# Tuning a minibinder against a Thermodesulfovibrio nucleotidyltransferase domain protein

Our target was a nucleotidyltransferase domain protein from Thermodesulfovibrio.

Target sequence: MKGCKIDIQSVKNYLLEKNEKKLAIKTKERDEILSMIRRLSKLWEKYGVERVYLYGSMVEFSFNKYSDIDIAVEPDLDFENLLKLYSEINRYSKREVDIRLLSELPFREKIRKEGILVYERKHSCIFSGMPTMLILIEKNLKLLLKKH

Starting binder sequence: MRRDRRARLYRRVFRIVRRFAKRNSKPTLKRAFFRFVSDTADSEREEDKLKRAADRFLEADDPDDAEEFIDRAMDELRR

Structure prediction before any mutation:
Amino acid sequence: MKGCKIDIQSVKNYLLEKNEKKLAIKTKERDEILSMIRRLSKLWEKYGVERVYLYGSMVEFSFNKYSDIDIAVEPDLDFENLLKLYSEINRYSKREVDIRLLSELPFREKIRKEGILVYERKHSCIFSGMPTMLILIEKNLKLLLKKH
Amino acid sequence: MRRDRRARLYRRVFRIVRRFAKRNSKPTLKRAFFRFVSDTADSEREEDKLKRAADRFLEADDPDDAEEFIDRAMDELRR
Repeated sequence: MKGCKIDIQSVKNYLLEKNEKKLAIKTKERDEILSMIRRLSKLWEKYGVERVYLYGSMVEFSFNKYSDIDIAVEPDLDFENLLKLYSEINRYSKREVDIRLLSELPFREKIRKEGILVYERKHSCIFSGMPTMLILIEKNLKLLLKKH
Repeated sequence: MRRDRRARLYRRVFRIVRRFAKRNSKPTLKRAFFRFVSDTADSEREEDKLKRAADRFLEADDPDDAEEFIDRAMDELRR
């Protein structure tokens, strides 16, 4: 069509560049959220939290300026400690943070597979020397040989 | 501004209370919520309002009535 000289490749390049800029902005914002959650390590330790998963719109890049930060925590916290944790996190976050116990969510296995594990408490067991797992394996082998 | 953030904080706290209502007794929920309010309220007036809201919420037999009361109490905190 000579009368309509739209350069299709130029339109495709423009749309691709626009989408790349939008994704870069969202990626930067999510990385800032991940960093904030990771910096709260002393808070997680204070309340006995061992794992924090990010899930929902922040993982899928479907969030907007009004979206909550959805996190699930392990292990279960009692009611009082969950309230205190909720209050302390929401003092420092620009966005509202919704905290759930992972065990209460019907889609918890999807969160384990597809969520972002943003915090995990390090165990005191050090694997560089004689790992606790090797000690347990040796003990169990001795028990099995005894039973024959 | 600050009042608006505090109202949102307590609205979410009531949502947590509701999730735990099936697994905890009313005295247990009341005790924990009252301690939380005592630790976080900005004034004696706010503390009294929130404690009264919790009492009425926990005494309500109908969950819909309890939720409506929470909405009303949160509106009062915004002012």

Every structure and binding outcome here came from computation, not from experiment.

## The binder's first and second helices

We began on the binder's second helix, with lysine in place of Leu29, asparagine in place of Arg35 and alanine in place of Phe36. The starting design, our template, had no reliable placement on the target, so its contacts were unknown. Predicted affinity fell. This mutant could not be placed either, and losing two hydrophobic side chains may have hurt.

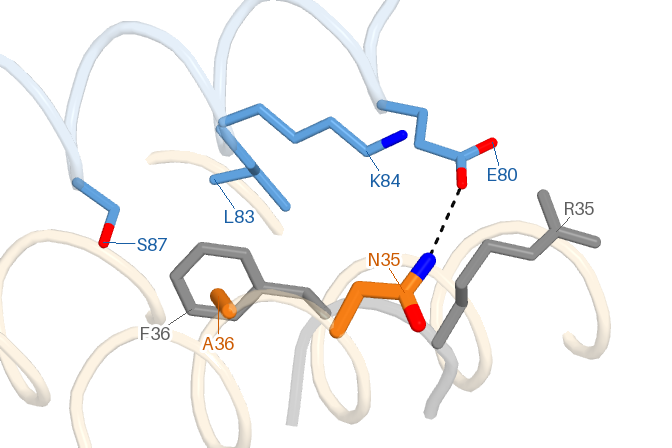
Alanine in place of Phe36 and asparagine in place of Arg35, old side chains gray and new ones orange, with target Glu80, Leu83, Lys84 and Ser87 in blue. The close-ups each come from a single predicted structure, whose polar contacts are dashed; the text goes by what most predictions agree on, which may be fewer bonds.

Next came histidine in place of Arg12, on the first helix. It was predicted to weaken binding. No clear contacts emerged, but histidine is mostly uncharged, so perhaps the positive charge mattered.

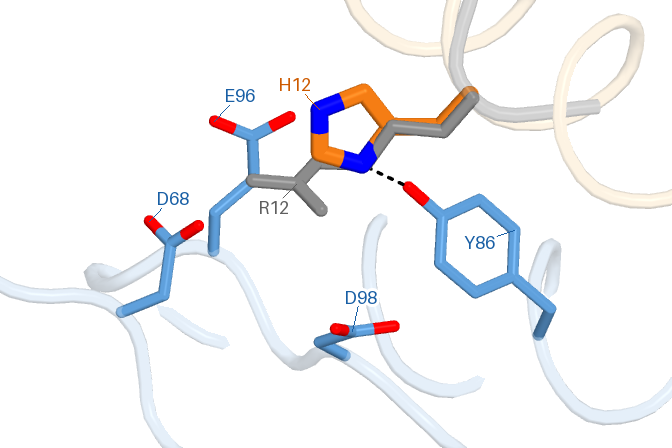
Histidine in place of Arg12, with target Asp68, Tyr86, Glu96 and Asp98.

What about leucine in place of Arg35? This mutant was predicted to bind more weakly. Its position stayed unresolved, leaving lost charge as only a possible cause.

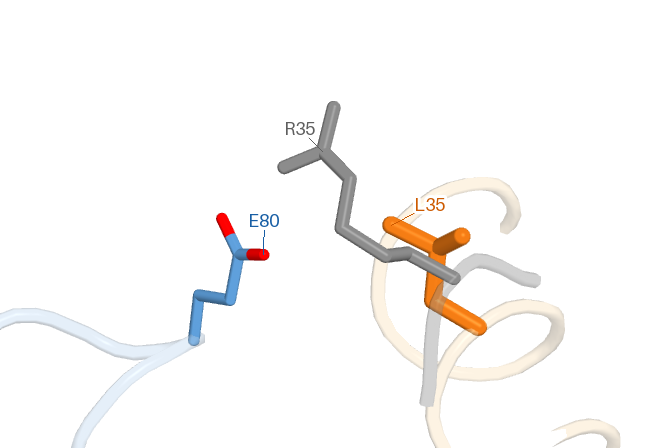
Leucine in place of Arg35, with target Glu80.

Threonine in place of Ile16 put a smaller, more polar side chain on the first helix. The substitution was predicted to be roughly neutral, with no dependable contacts to interpret, and was not kept.

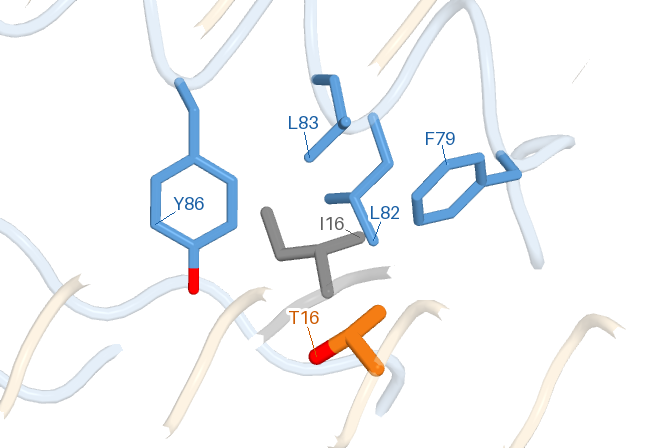
Threonine in place of Ile16, with target Phe79, Leu82, Leu83 and Tyr86.

Another mutant combined phenylalanine in place of Arg8, glutamate in place of Phe20 and tyrosine in place of Asp39, spanning both helices. Predicted affinity dropped. With three changes and no settled placement, none could be singled out.

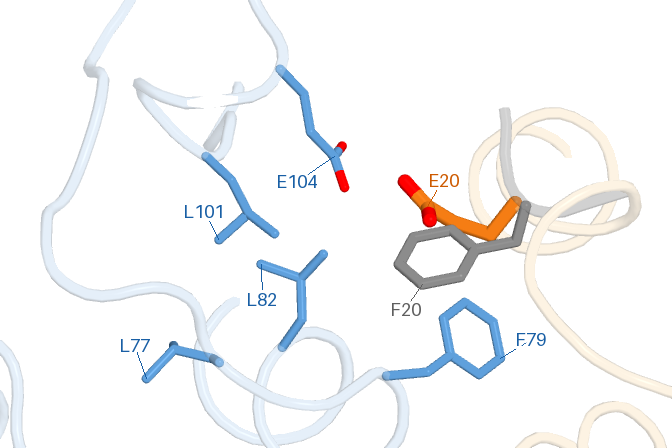
Glutamate in place of Phe20, with target Leu77, Phe79, Leu82, Leu101 and Glu104.

Methionine in place of Arg12 offered a long side chain without charge. It was predicted to be deleterious. Contacts remained uncertain, but as with histidine, the result suggested that this position needed a positive group.

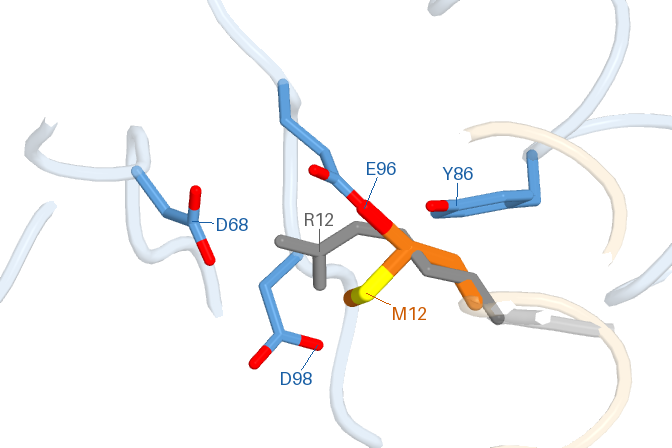
Methionine in place of Arg12, with target Asp68, Tyr86, Glu96 and Asp98.

Lysine in place of Arg19 exchanged one positive residue for another on the first helix. This was predicted to strengthen binding, and the mutant became the template. The binder now took a definite position, with Lys19 forming a salt bridge to target Glu104 near the like-charged target Arg100. Without earlier contacts to compare, lysine's advantage went unexplained.

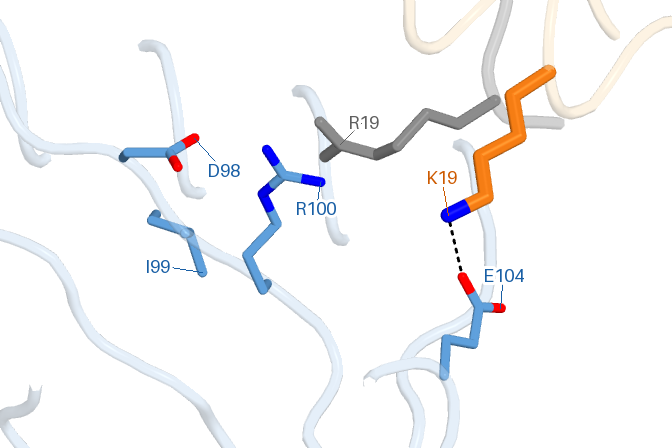
Lysine in place of Arg19, with target Asp98, Ile99, Arg100 and Glu104.

## The target's helix and nearby acidic residues

Now consider isoleucine in place of Ala32, a second-helix residue that rested against target Phe79 and Glu80. Predicted affinity fell steeply. The binder lost its defined position, probably because a branched side chain could not fit where a methyl group had sat.

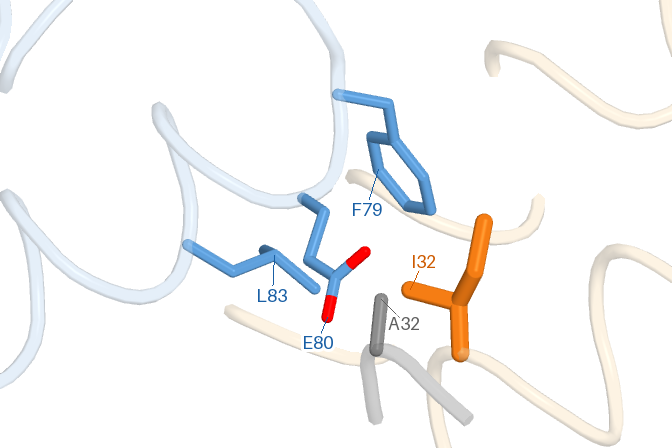
Isoleucine in place of Ala32, with target Phe79, Glu80 and Leu83.

Isoleucine in place of Arg8 changed a residue that lay against target Glu96 and formed a salt bridge with it. The mutant was predicted to bind far more weakly. It no longer docked reliably, plausibly because a hydrocarbon cannot pair with a carboxylate.

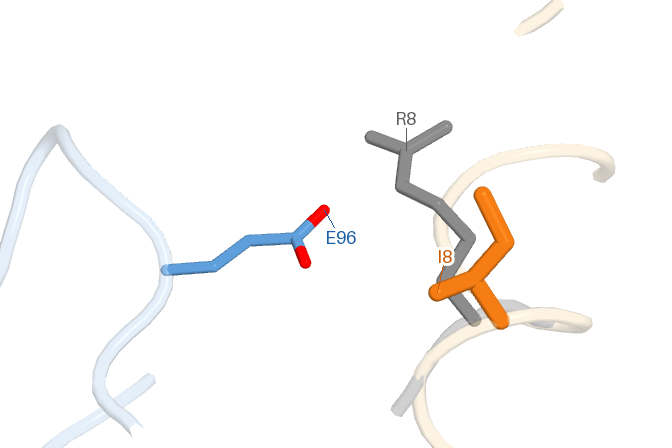
Isoleucine in place of Arg8, overlaid on the template's pose, with target Glu96.

Leucine in place of Val13 added one carbon where the first helix touched target Leu83. It was predicted to be strongly deleterious. No clear binding arrangement survived, suggesting that size and shape mattered here as well as hydrophobicity.

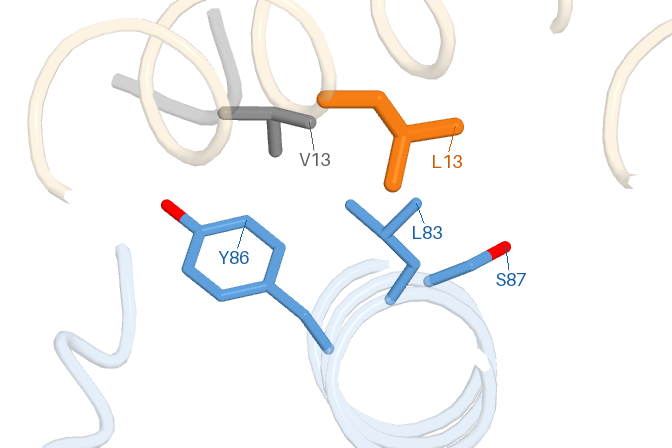
Leucine in place of Val13, with target Leu83, Tyr86 and Ser87.

## The binder's amino terminus and first helix

Tryptophan in place of Met1 enlarged the terminal loop residue, which leaned on target Asn90. Predicted affinity declined. The placement became uncertain, perhaps because the rigid rings fitted less readily than flexible methionine.

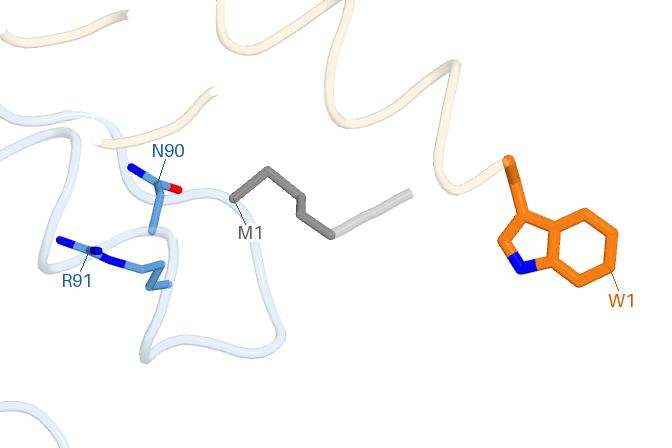
Tryptophan in place of Met1, overlaid on the template's pose, with target Asn90 and Arg91.

Then came lysine in place of Arg12. The arginine formed salt bridges with target Asp68, Glu96 and Asp98 and pressed against target Tyr86 and Asp98. Predicted affinity rose, making this the new template. Lys12 kept only the bridges to target Asp68 and Glu96, and binder Arg5 lost a hydrogen bond to target Asn90. Keeping the charge probably set lysine apart from histidine and methionine, but the contacts did not explain its edge over arginine.

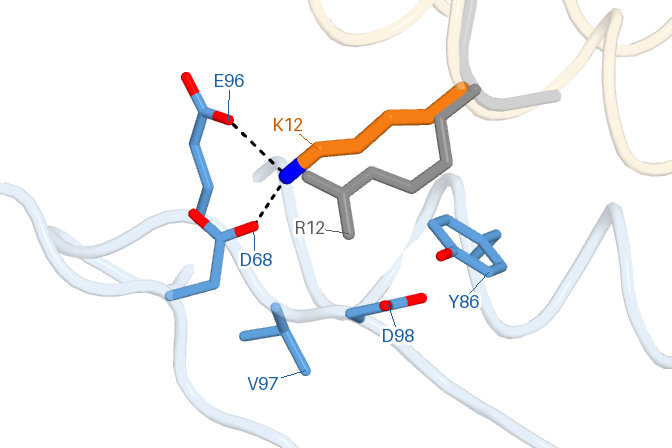
Lysine in place of Arg12, with target Asp68, Tyr86, Glu96, Val97 and Asp98.

Phenylalanine in place of Arg8, this time alone, altered the salt-bridge partner of target Glu96. It was predicted to weaken binding greatly. As with isoleucine, the binder had no dependable position, strengthening the case for positive charge here.

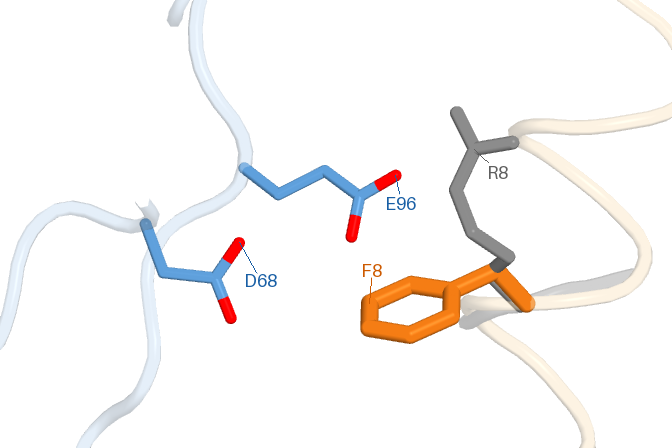
Phenylalanine in place of Arg8, overlaid on the template's pose, with target Asp68 and Glu96.

Glutamate in place of Met1 introduced an acid where methionine now only grazed target Asn90 and Arg91. Predicted affinity fell sharply. The binder could no longer be placed, an effect those faint contacts did not account for.

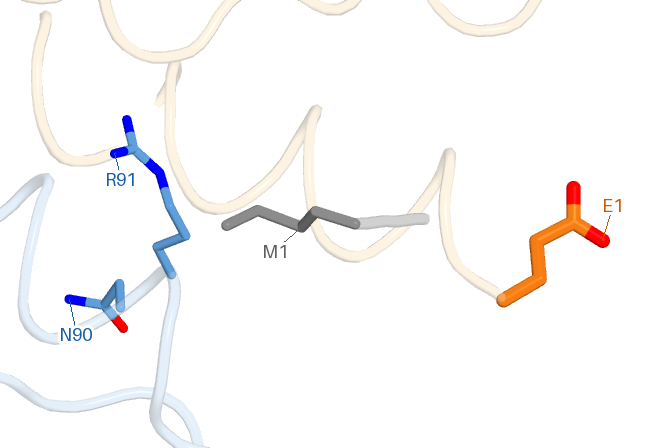
Glutamate in place of Met1, overlaid on the template's pose, with target Asn90 and Arg91.

## Both binder helices along the target's helix

Lysine in place of Arg35 shortened a side chain that formed a salt bridge with target Glu80 and lay against the like-charged target Lys84. This mutant was predicted to bind much more weakly. Lys35 merely brushed target Lys84 and the bridge was gone, so arginine's reach seemed to matter along with its charge.

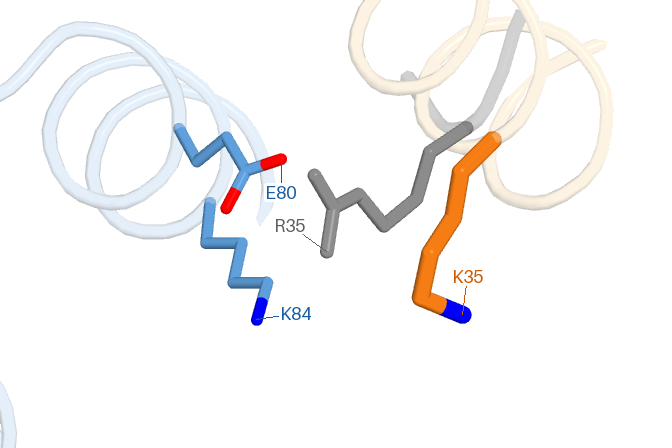
Lysine in place of Arg35, with target Glu80 and Lys84.

The next mutant carried aspartate in place of Met1, lysine in place of Leu29 and tyrosine in place of Ala32. Met1 had skimmed target Asn90 and Arg91, while Leu29 and Ala32 both met target Phe79, and Ala32 also touched target Glu80. The combination was predicted to be highly deleterious. No trustworthy placement remained. Charge and bulk beside the target's aromatic ring were plausible culprits, though no substitution was isolated.

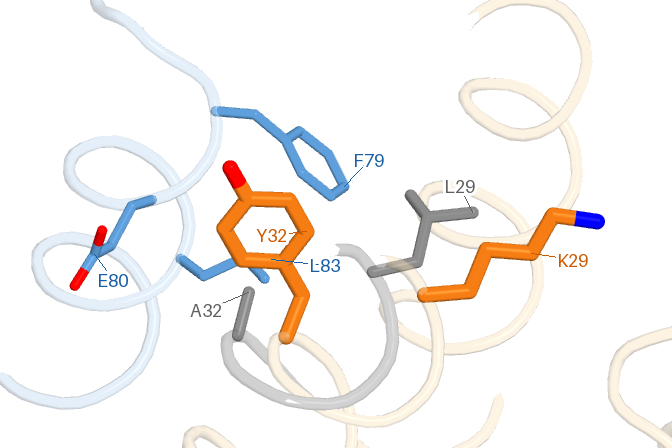
Tyrosine in place of Ala32 and lysine in place of Leu29, with target Phe79, Glu80 and Leu83.

Glycine in place of Arg35 removed the side chain that reached target Glu80 and Lys84. It was predicted to weaken binding. Gly35 made no consistent contact, and the missing salt bridge was a likely cause, though that left open why lysine had cost more.

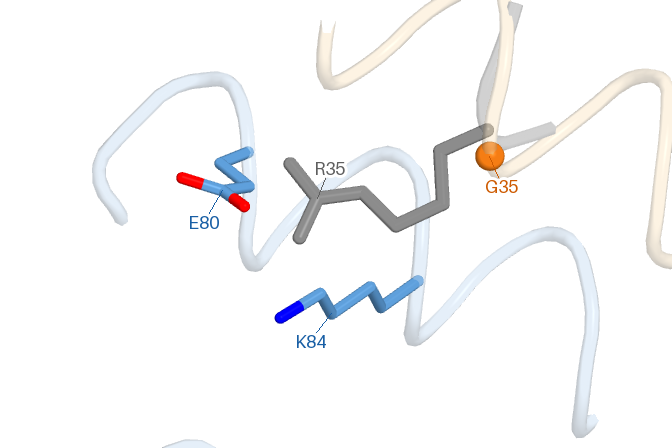
Glycine in place of Arg35, with target Glu80 and Lys84.

Glutamate in place of Asp39 lengthened a second-helix residue joined to target Arg91 by a backbone hydrogen bond. Predicted affinity fell a long way. Yet Glu39 kept that bond and added one to target Ser87, while binder Lys19 gained packing against target Glu104. These contacts offered no explanation for the loss.

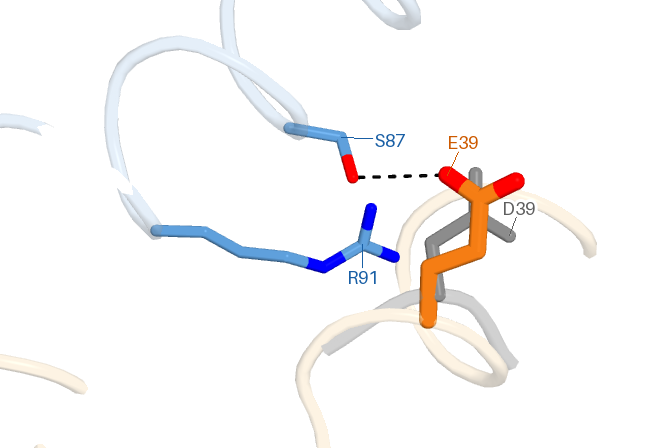
Glutamate in place of Asp39, with target Ser87 and Arg91.

On the first helix, a mutant combined phenylalanine in place of Leu9, alanine in place of Val17 and arginine in place of Lys19. Leu9 had touched target Asn90, Val17 had touched target Phe79, and Lys19 had paired with target Glu104. The mutant was predicted to bind far more tightly and became the template.

Phe9 lay against target Tyr86 and Ser87, with a backbone hydrogen bond to that tyrosine. Ala17 still met target Phe79. Arg19 kept the salt bridge and rested against target Arg100 despite their like charges. Elsewhere, binder Lys12 gained packing with target Tyr86 and Val97, as did binder Phe20 with target Asp78, while binder Arg5 lost hydrogen bonds to the backbone of target Asn90, Ser93 and Lys94. The helix may have settled more snugly, but the credit belonged to the combination.

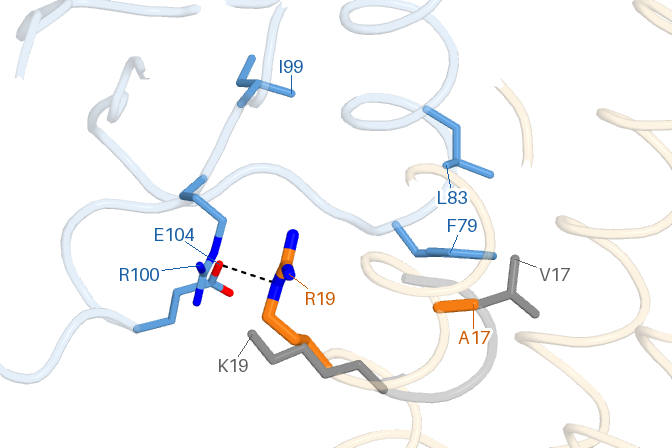
Arginine in place of Lys19 and alanine in place of Val17, with target Phe79, Leu83, Ile99, Arg100 and Glu104.

## The whole interface

That mutant was the best overall, with predicted affinity far above the start. It carried phenylalanine in place of Leu9, lysine in place of Arg12 and alanine in place of Val17, while position 19 had returned to arginine.

Final binder sequence: MRRDRRARFYRKVFRIARRFAKRNSKPTLKRAFFRFVSDTADSEREEDKLKRAADRFLEADDPDDAEEFIDRAMDELRR

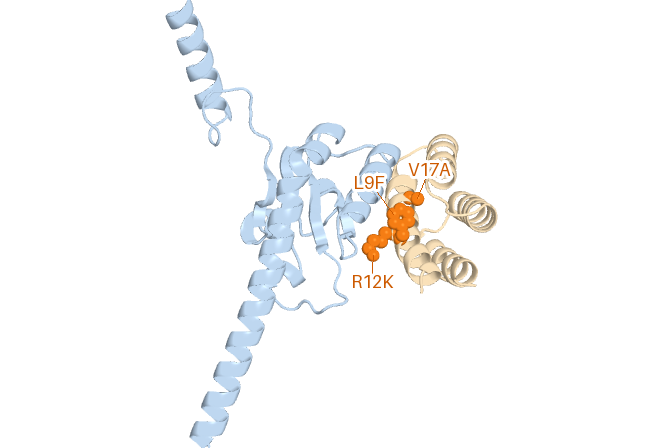
The final complex, with the target pale blue, the binder pale orange and side chains that differ from the start as orange spheres.

So what did this target want? The predictions favored a closely fitted hydrophobic face over target Phe79, Leu83 and Tyr86. The binder supplied aromatic rings at Phe9, Phe20, Phe33 and Phe36, aliphatic side chains at Val13, Ile16 and Leu29, and small ones at Ala17 and Ala32, although most were never tested singly.

Around that face, the predictions favored positive binder residues opposite acids: Arg8 with target Glu96, Lys12 with target Asp68, Arg35 with target Glu80, and arginine or lysine at 19, depending on context, with target Glu104. They disfavored extra bulk at binder positions 13 and 32, uncharged residues at 8 and 12, and every replacement tried for Met1, Arg35 and Asp39, even those that preserved the charge.